# Shaping a nanobody against a Bacteroidota cupin

The surface this nanobody covers is made mostly of loops, with a short piece of strand and a helical segment near the target's C-terminus. The target is a cupin domain-containing protein from Bacteroidota, and the sequence used may be just one domain of it. No binder here has been made or assayed, so all structures and binding effects are predictions.

Target sequence: MDIELKDVPTKELIPGFHGKMIHTPKSTIAYWEVEAGSEIPEHSHYHEQIMQVTEGEFELTVDGVSRVYGPGTVVYLEPHIKHGGKALTPCKITDIFCPPREEYQ

Starting nanobody: QVQLVESGGGLVQPGRSLRLSCAASGYTISDELMAWYRQAPGKQRELVASIDHDGTISYADSVKGRFTISRDNGKNTVYLQMNSLKPEDTAVYYCNVILGGYWGQGTQVTVSS

Modelled complex:
Amino acid sequence: MDIELKDVPTKELIPGFHGKMIHTPKSTIAYWEVEAGSEIPEHSHYHEQIMQVTEGEFELTVDGVSRVYGPGTVVYLEPHIKHGGKALTPCKITDIFCPPREEYQ
Amino acid sequence: QVQLVESGGGLVQPGRSLRLSCAASGYTISDELMAWYRQAPGKQRELVASIDHDGTISYADSVKGRFTISRDNGKNTVYLQMNSLKPEDTAVYYCNVILGGYWGQGTQVTVSS
Repeated sequence: MDIELKDVPTKELIPGFHGKMIHTPKSTIAYWEVEAGSEIPEHSHYHEQIMQVTEGEFELTVDGVSRVYGPGTVVYLEPHIKHGGKALTPCKITDIFCPPREEYQ
Repeated sequence: QVQLVESGGGLVQPGRSLRLSCAASGYTISDELMAWYRQAPGKQRELVASIDHDGTISYADSVKGRFTISRDNGKNTVYLQMNSLKPEDTAVYYCNVILGGYWGQGTQVTVSS
């Protein structure tokens, strides 16, 4: 089974974050296109999360410590860790969640 | 049916205070990341304040120290206390359930001499 991303509907579940969601029985993959200046406030969830900025610069704050991420780094966010972020430029971001993230379905 | 109803807006002079309320019905907000956004004419909506299920709070730099977000889960309601209001705070204020996609209809706040 394969999926063409051009055929996946775009959802704006977070203001300024335009996401395409792929769900498996064990995971959710979100492909985000993020407008510059868009922000997700500090929050937490029980899902583990793997984040990659594949284009642009995104400032991620994890447990109060901020870093700017761009292509080439994989960020692991353990379950329940507090995090938030802001796009400093237009960004493309890939997130992987385990278990599946119900809010995106 | 899910409804978010904002109230408490109005016309006030600079330096005064307003308290906005967002009452939710058809949906329990106690486990949700709740936010206040505002939108001035011709501008994009901007995040003002947020409060997560565990009480974690964030503020926009422009309102930090002047605005306070809070929640009362027993009343299924989120509040925004707005002190030391400035003309640049003039906007329609919206309550939002982040990741749920639910928005209220907004309440107008106008700060002018």

Residues are numbered sequentially along each chain, not by an antibody scheme. The nanobody's CDR1 and CDR2 loops face the target's Pro41 to Ser44 stretch, and CDR2 also reaches Lys82. CDR3 lies against the target's Ile14, Pro41 and Tyr104, while framework residues meet its Pro15 and Pro41. Each step makes one substitution in the current lead, the best design up to that point, and is judged against it.

## CDR1 and CDR2 at His43 and Ser44

We begin with asparagine in place of the binder's Leu33, a CDR1 residue that rests against the target's His43. The substitution is predicted to push binding sharply downward. No reliable bound arrangement emerges, so there are no new contacts to read. Asparagine is close to leucine in size but polar, which suggests that the histidine ring is better covered by hydrocarbon. The starting design remains the lead.

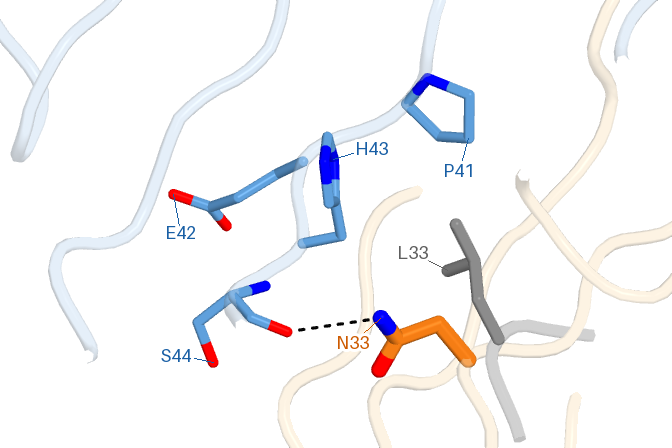
Asparagine in place of Leu33 near the target's Pro41 to Ser44, with the old side chain gray, the new one orange and target residues blue. These views use one predicted model apiece and draw its polar contacts as dashes; only those that persist from model to model count as bonds in the text.

The next step puts asparagine in place of His53 in CDR2, which hydrogen-bonds to the target's Ser44. In silico, this should lower affinity, and it is not kept. Asn53 makes no lasting contact with the target. An amide can form hydrogen bonds too, but this one probably lacks the reach or geometry of the histidine ring.

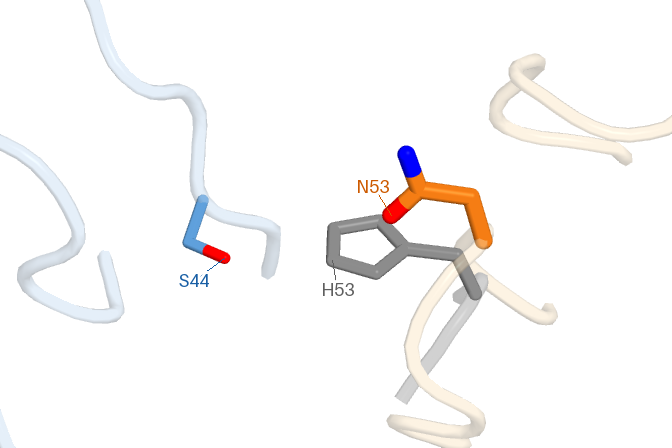
Asparagine in place of His53, shown with the target's Ser44.

Back in CDR1, lysine goes in place of Leu33, the neighbor of the target's His43. The computed call is that binding is far down, and leucine stays. Again the complex has no dependable pose. Lysine offers a long hydrocarbon stem, but it is unbranched and ends in a charge that may be costly to bury.

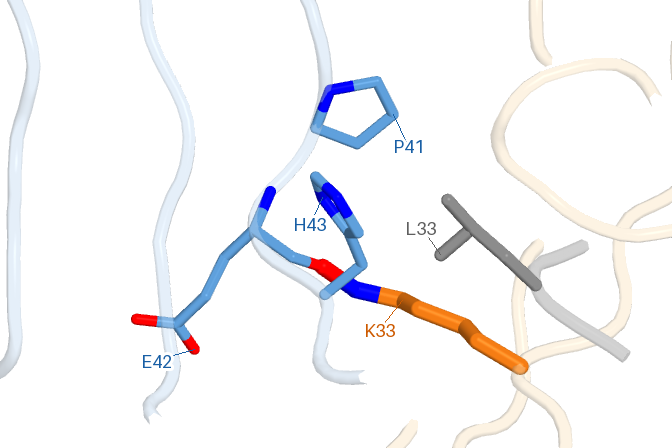
Lysine in place of Leu33, beside the target's Pro41, Glu42 and His43.

## CDR3 between Leu13 and the helix

Arginine now goes in place of Gly100, a CDR3 residue with no steady hold on the target. The variant is predicted to perform better than the current lead. Arg100 lies against the target's Glu103, in the helical segment. A long side chain plausibly spans a gap that glycine leaves open, and its positive charge should suit this acidic patch, although no salt bridge is seen. The Arg100 design becomes the lead.

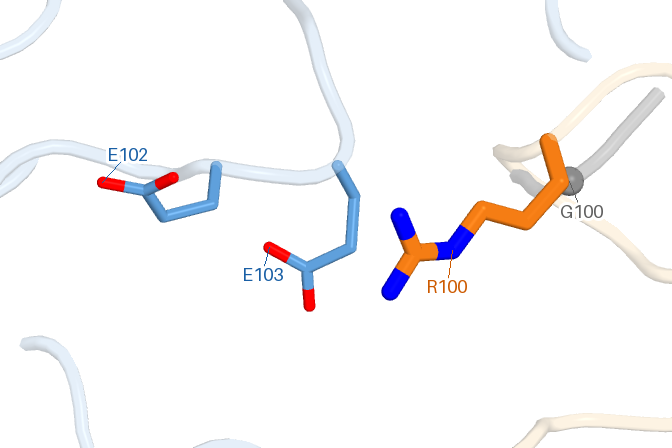
Arginine in place of Gly100, with the target's Glu102 and Glu103.

One position along comes threonine in place of Gly101, which only grazes the target's Leu13. In the model, this moves binding essentially nowhere. Thr101 settles against Leu13 and the binder's Leu99 picks up the target's Glu103, but the binder's Ile98 loses contact with the target's Ile14. The gains and the loss may simply cancel, and the lead keeps glycine.

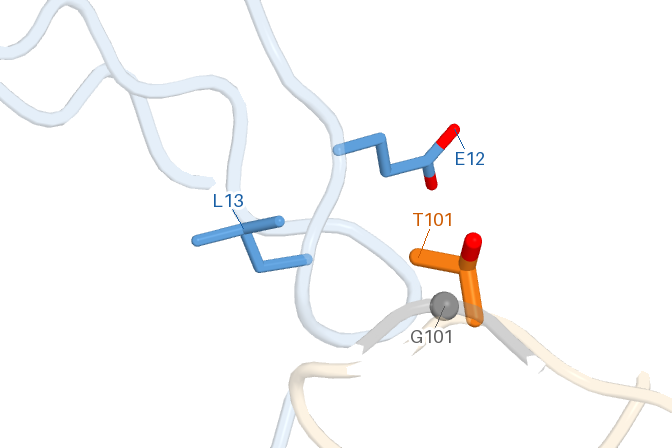
Threonine in place of Gly101, near the target's Glu12 and Leu13.

The following step tries asparagine in place of Arg100, which leans on the target's Glu103. Computed affinity falls, so arginine is retained. Asn100 merely brushes the target's Leu13 and Glu103. Taken with the glycine result, this suggests that the position rewards length, positive charge or both.

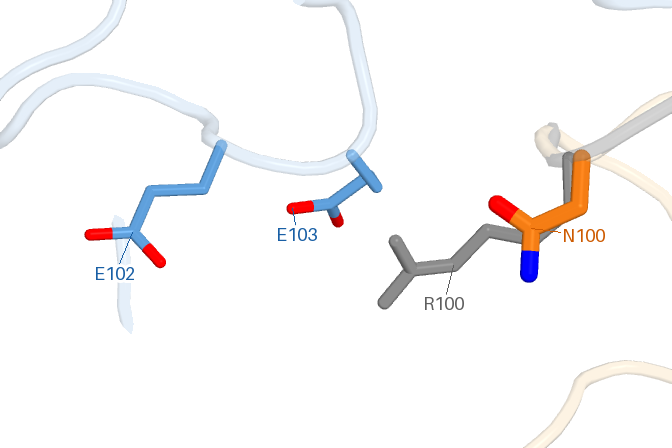
Asparagine in place of Arg100, with the target's Glu102 and Glu103.

## Along the Pro41 to Ser44 loop

In CDR2, asparagine goes in place of Ser58, which makes only glancing contact with the target's Pro41 and Glu42. The prediction is that binding is flat. Asn58 sits against Pro41 and hydrogen-bonds to the backbone of Glu42, while the binder's Thr56 loses its contact with Glu42. One interaction seems to be traded for another, and the lead is unchanged.

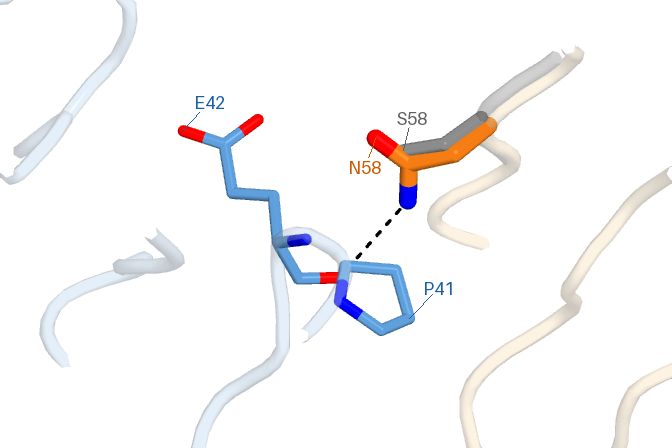
Asparagine in place of Ser58, alongside the target's Pro41 and Glu42.

Next is tyrosine in place of Asp52, a CDR2 residue that lies against the target's His43 and hydrogen-bonds to the backbone of Ser44. This variant is expected to perform far worse than the current lead and is dropped. It yields no credible docked structure. A residue that bonds to the target's main chain sits close to it, so there may be no room for an aromatic ring.

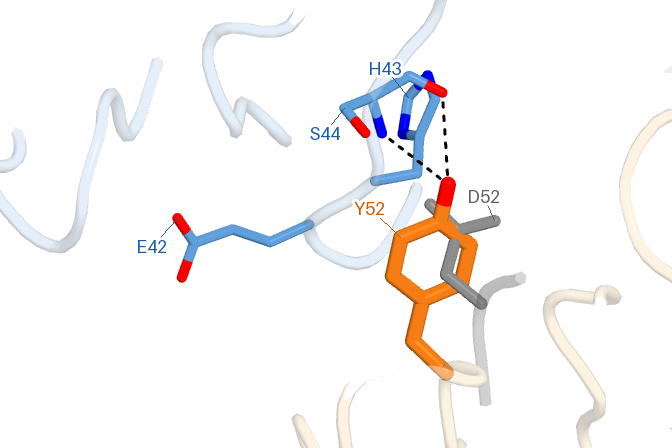
Tyrosine in place of Asp52, facing the target's Glu42, His43 and Ser44.

Threonine is then tried in place of Leu33, which in the current lead touches both Pro41 and His43 of the target. The substitution drives predicted binding steeply downward. Thr33 keeps His43 but not Pro41. The binder's Asp52 loses its contacts with His43 and Ser44, and its Thr56 comes away from Glu42.

New contacts appear in the framework: the binder's Tyr37 and Gln44 hydrogen-bond to the backbones of the target's Glu39 and Ala36, respectively, and its Arg45 meets the target's Pro15. The nanobody appears to have shifted, with no net benefit. All three replacements suggest that position 33 needs the nonpolar bulk of leucine, which stays.

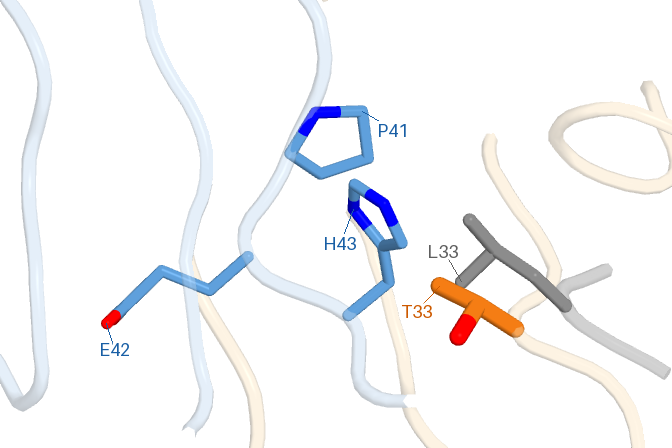
Threonine in place of Leu33, beside the target's Pro41, Glu42 and His43.

Another step puts glycine in place of Ser58, removing a side chain that skims the target's Pro41 and Glu42. In silico, this should not appreciably alter affinity. Gly58 has no persistent target contact. Since neither enlarging nor removing the side chain matters much, the position probably contributes little, and serine is left as it is.

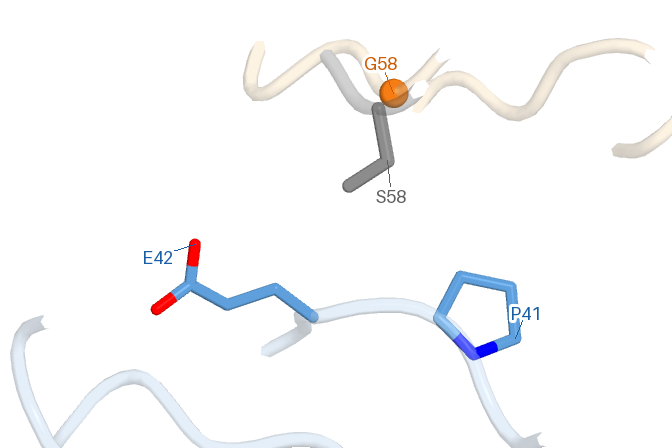
Glycine in place of Ser58, with the target's Pro41 and Glu42.

Nearby, aspartate goes in place of Thr56, which touches the target's Glu42 and Lys82 and hydrogen-bonds to the lysine. Here the computed call is a large drop in binding, and threonine is kept. No trustworthy pose is found. Aspartate might be expected to pair with Lys82, but it also brings negative charge close to the target's Glu42 and the binder's own Asp54. That repulsion, or the loss of threonine's methyl group, could account for the result.

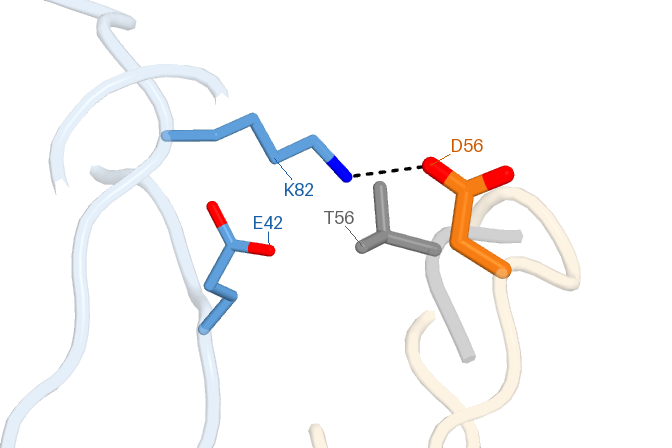
Aspartate in place of Thr56, with the target's Glu42 and Lys82.

The next substitution is isoleucine in place of Ser50, a CDR2 residue nestled against the target's Pro41. The variant is modelled to perform far worse than the current lead and is set aside. The nanobody finds no well-defined position on the target. Proline usually welcomes a nonpolar neighbor, so the likely problem is the bulk of isoleucine.

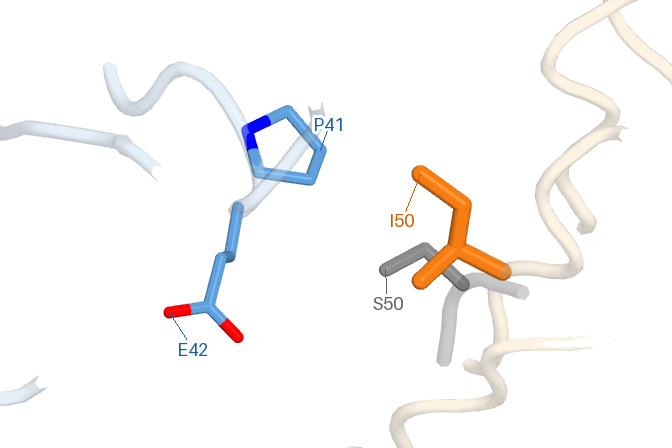
Isoleucine in place of Ser50, near the target's Pro41 and Glu42.

Asparagine in place of Ser50 presents a polar group to the same target proline. This pushes predicted binding far downward, again without a reliable pose. A polar and a nonpolar replacement fare alike, and both are larger than serine, which points to limited space beside Pro41. Ser50 remains.

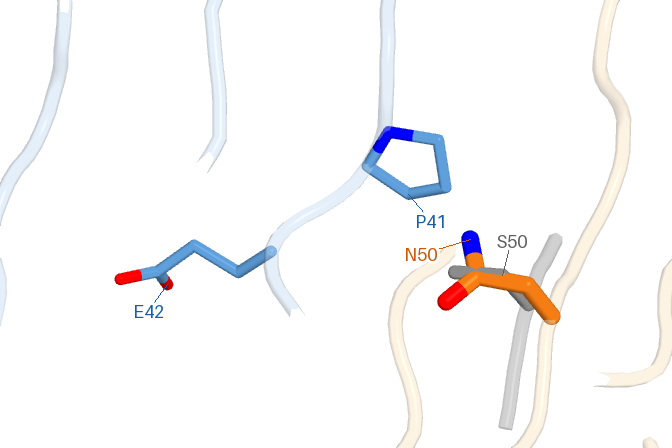
Asparagine in place of Ser50, near the target's Pro41 and Glu42.

Glutamate in place of Asp52 lengthens, by one methylene, the side chain that contacts the target's His43 and the Ser44 backbone. By computation, this should lower affinity greatly, and it is not adopted. The bound arrangement is left uncertain. Because the charge is unchanged, the result suggests that the exact placement of the carboxylate matters.

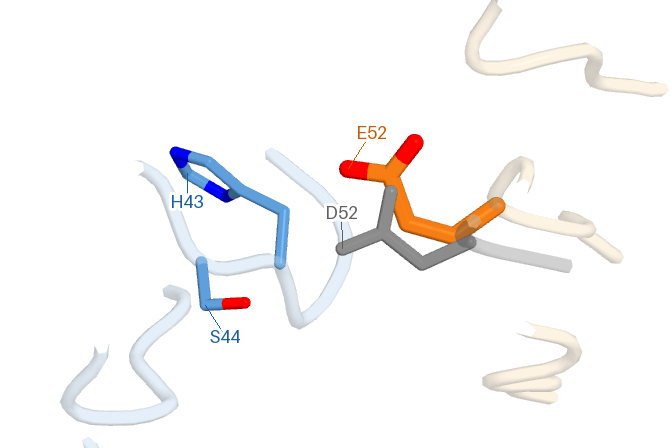
Glutamate in place of Asp52, facing the target's His43 and Ser44.

Histidine in place of Asp52 offers a polar ring to the same His43 and Ser44 site on the target. The forecast is that binding is far down, and no convincing complex forms in the model. Tyrosine, glutamate and histidine all extend farther than aspartate, so the site seems to call for a short hydrogen-bond acceptor. The lead keeps Asp52.

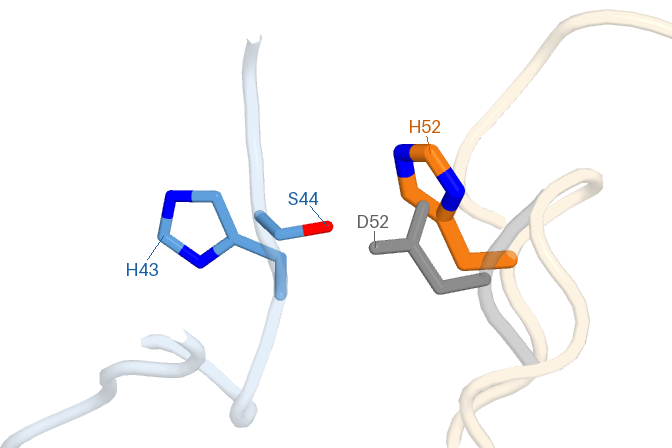
Histidine in place of Asp52, facing the target's His43 and Ser44.

## The tip of CDR2 at Lys82 and Ser44

Leucine now goes in place of the binder's Asp54, which forms a salt bridge with the target's Lys82. The variant is predicted to perform far worse than the current lead and is discarded. Leu54 makes only faint contact with the target's Ser44. Leucine resembles aspartate in shape but has no charge, so the lost ion pair is the probable cause.

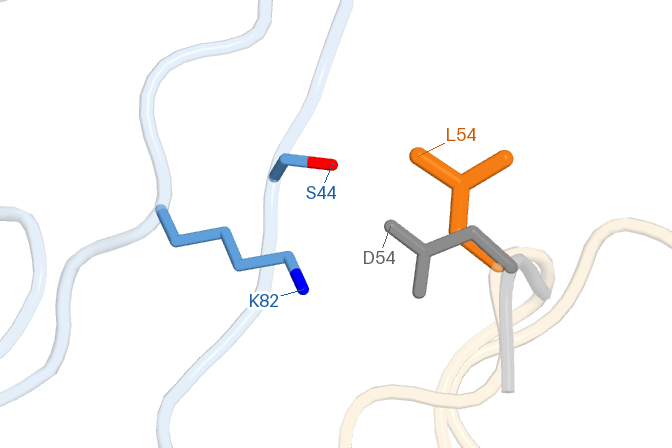
Leucine in place of Asp54, with the target's Ser44 and Lys82.

With tyrosine in place of Asp54, a ring and a hydroxyl replace the carboxylate that pairs with the target's Lys82. This sends modelled binding sharply downward. Tyr54 rests on the target's Ser44 and hydrogen-bonds to its His80, but the salt bridge is gone. These neutral contacts apparently cannot make up for the charge pair, and aspartate stays.

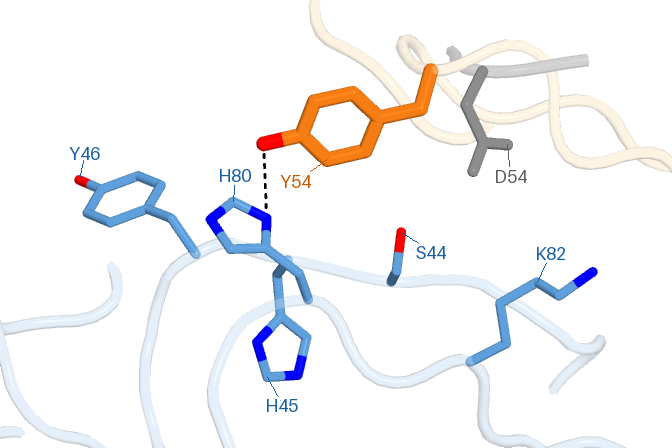
Tyrosine in place of Asp54, among the target's Ser44, His45, Tyr46, His80 and Lys82.

Serine is tried in place of His53, which in the current lead hydrogen-bonds to the backbone of the target's Ser44. In silico, this should lower affinity, so histidine is retained. Ser53 holds no steady contact, and the binder's Ile98 also parts from the target's Ile14, a distant change that the local contacts do not explain. Like asparagine, serine is probably too short to reach Ser44.

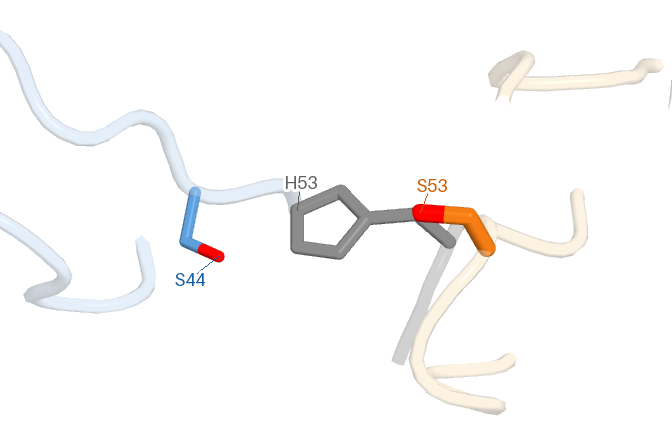
Serine in place of His53, shown with the target's Ser44.

## CDR3 at Ile14 and Tyr104

This step puts phenylalanine in place of the binder's Leu99. The leucine lies against the target's Ile14 and Tyr104, and its backbone hydrogen-bonds to that of the target's Leu13. The computed call is that binding is up. Phe99 preserves all these interactions and also reaches the target's His43. The larger, flat ring probably fills the space among these nonpolar and aromatic side chains more completely. The substitution is carried forward.

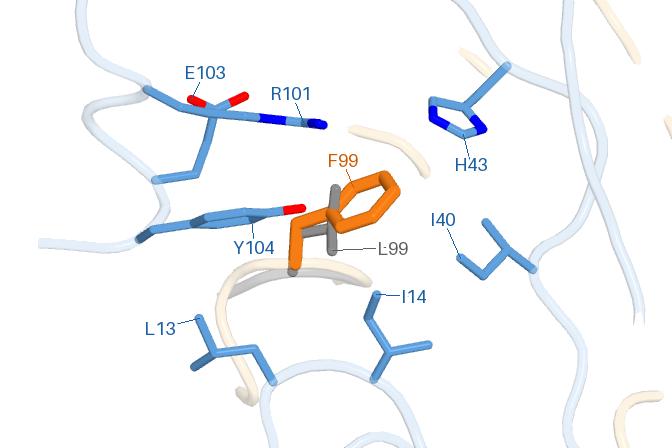
Phenylalanine in place of Leu99, with target residues including Leu13, Ile14, His43 and Tyr104.

## What the target asks of a binder

The best design overall carries Phe99 and Arg100, both in CDR3. It is predicted to bind far better than the starting nanobody, although confidence in its modelled interface is only moderate.

Final nanobody: QVQLVESGGGLVQPGRSLRLSCAASGYTISDELMAWYRQAPGKQRELVASIDHDGTISYADSVKGRFTISRDNGKNTVYLQMNSLKPEDTAVYYCNVIFRGYWGQGTQVTVSS

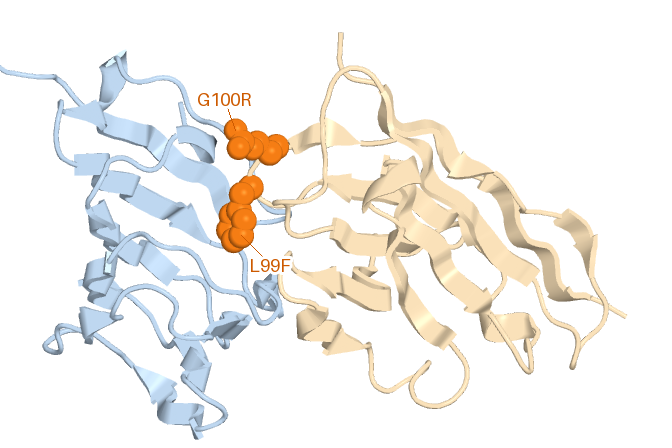
The whole final complex, with the target pale blue, the binder pale orange and the side chains that differ from the start as orange spheres.

The predictions favor a close fit along the target's Pro41 to Ser44 loop. On the binder, that means nonpolar leucine at position 33 over Pro41 and His43, a small serine at 50 beside Pro41, and a short aspartate at 52 and histidine at 53 bonding to the Ser44 backbone. The target's Lys82 is best served by a negative charge at binder position 54 and a neutral threonine at 56.

In CDR3, the predictions favor an aromatic ring at position 99, among the target's Ile14, His43 and Tyr104, and a long, positive side chain at 100, against its Glu103. Binder positions 58 and 101 tolerate the substitutions tried but gain nothing from them. The binder's Tyr37, Leu47, Ile98 and Trp103 together cover the target's Ile14, Pro15 and Pro41, though their importance is untested.

The changes to avoid, according to these models, are polar or charged residues at binder position 33, added bulk at 50 or 52, shorter side chains at 53 or 100, loss of the charge at 54, and a new negative charge at 56.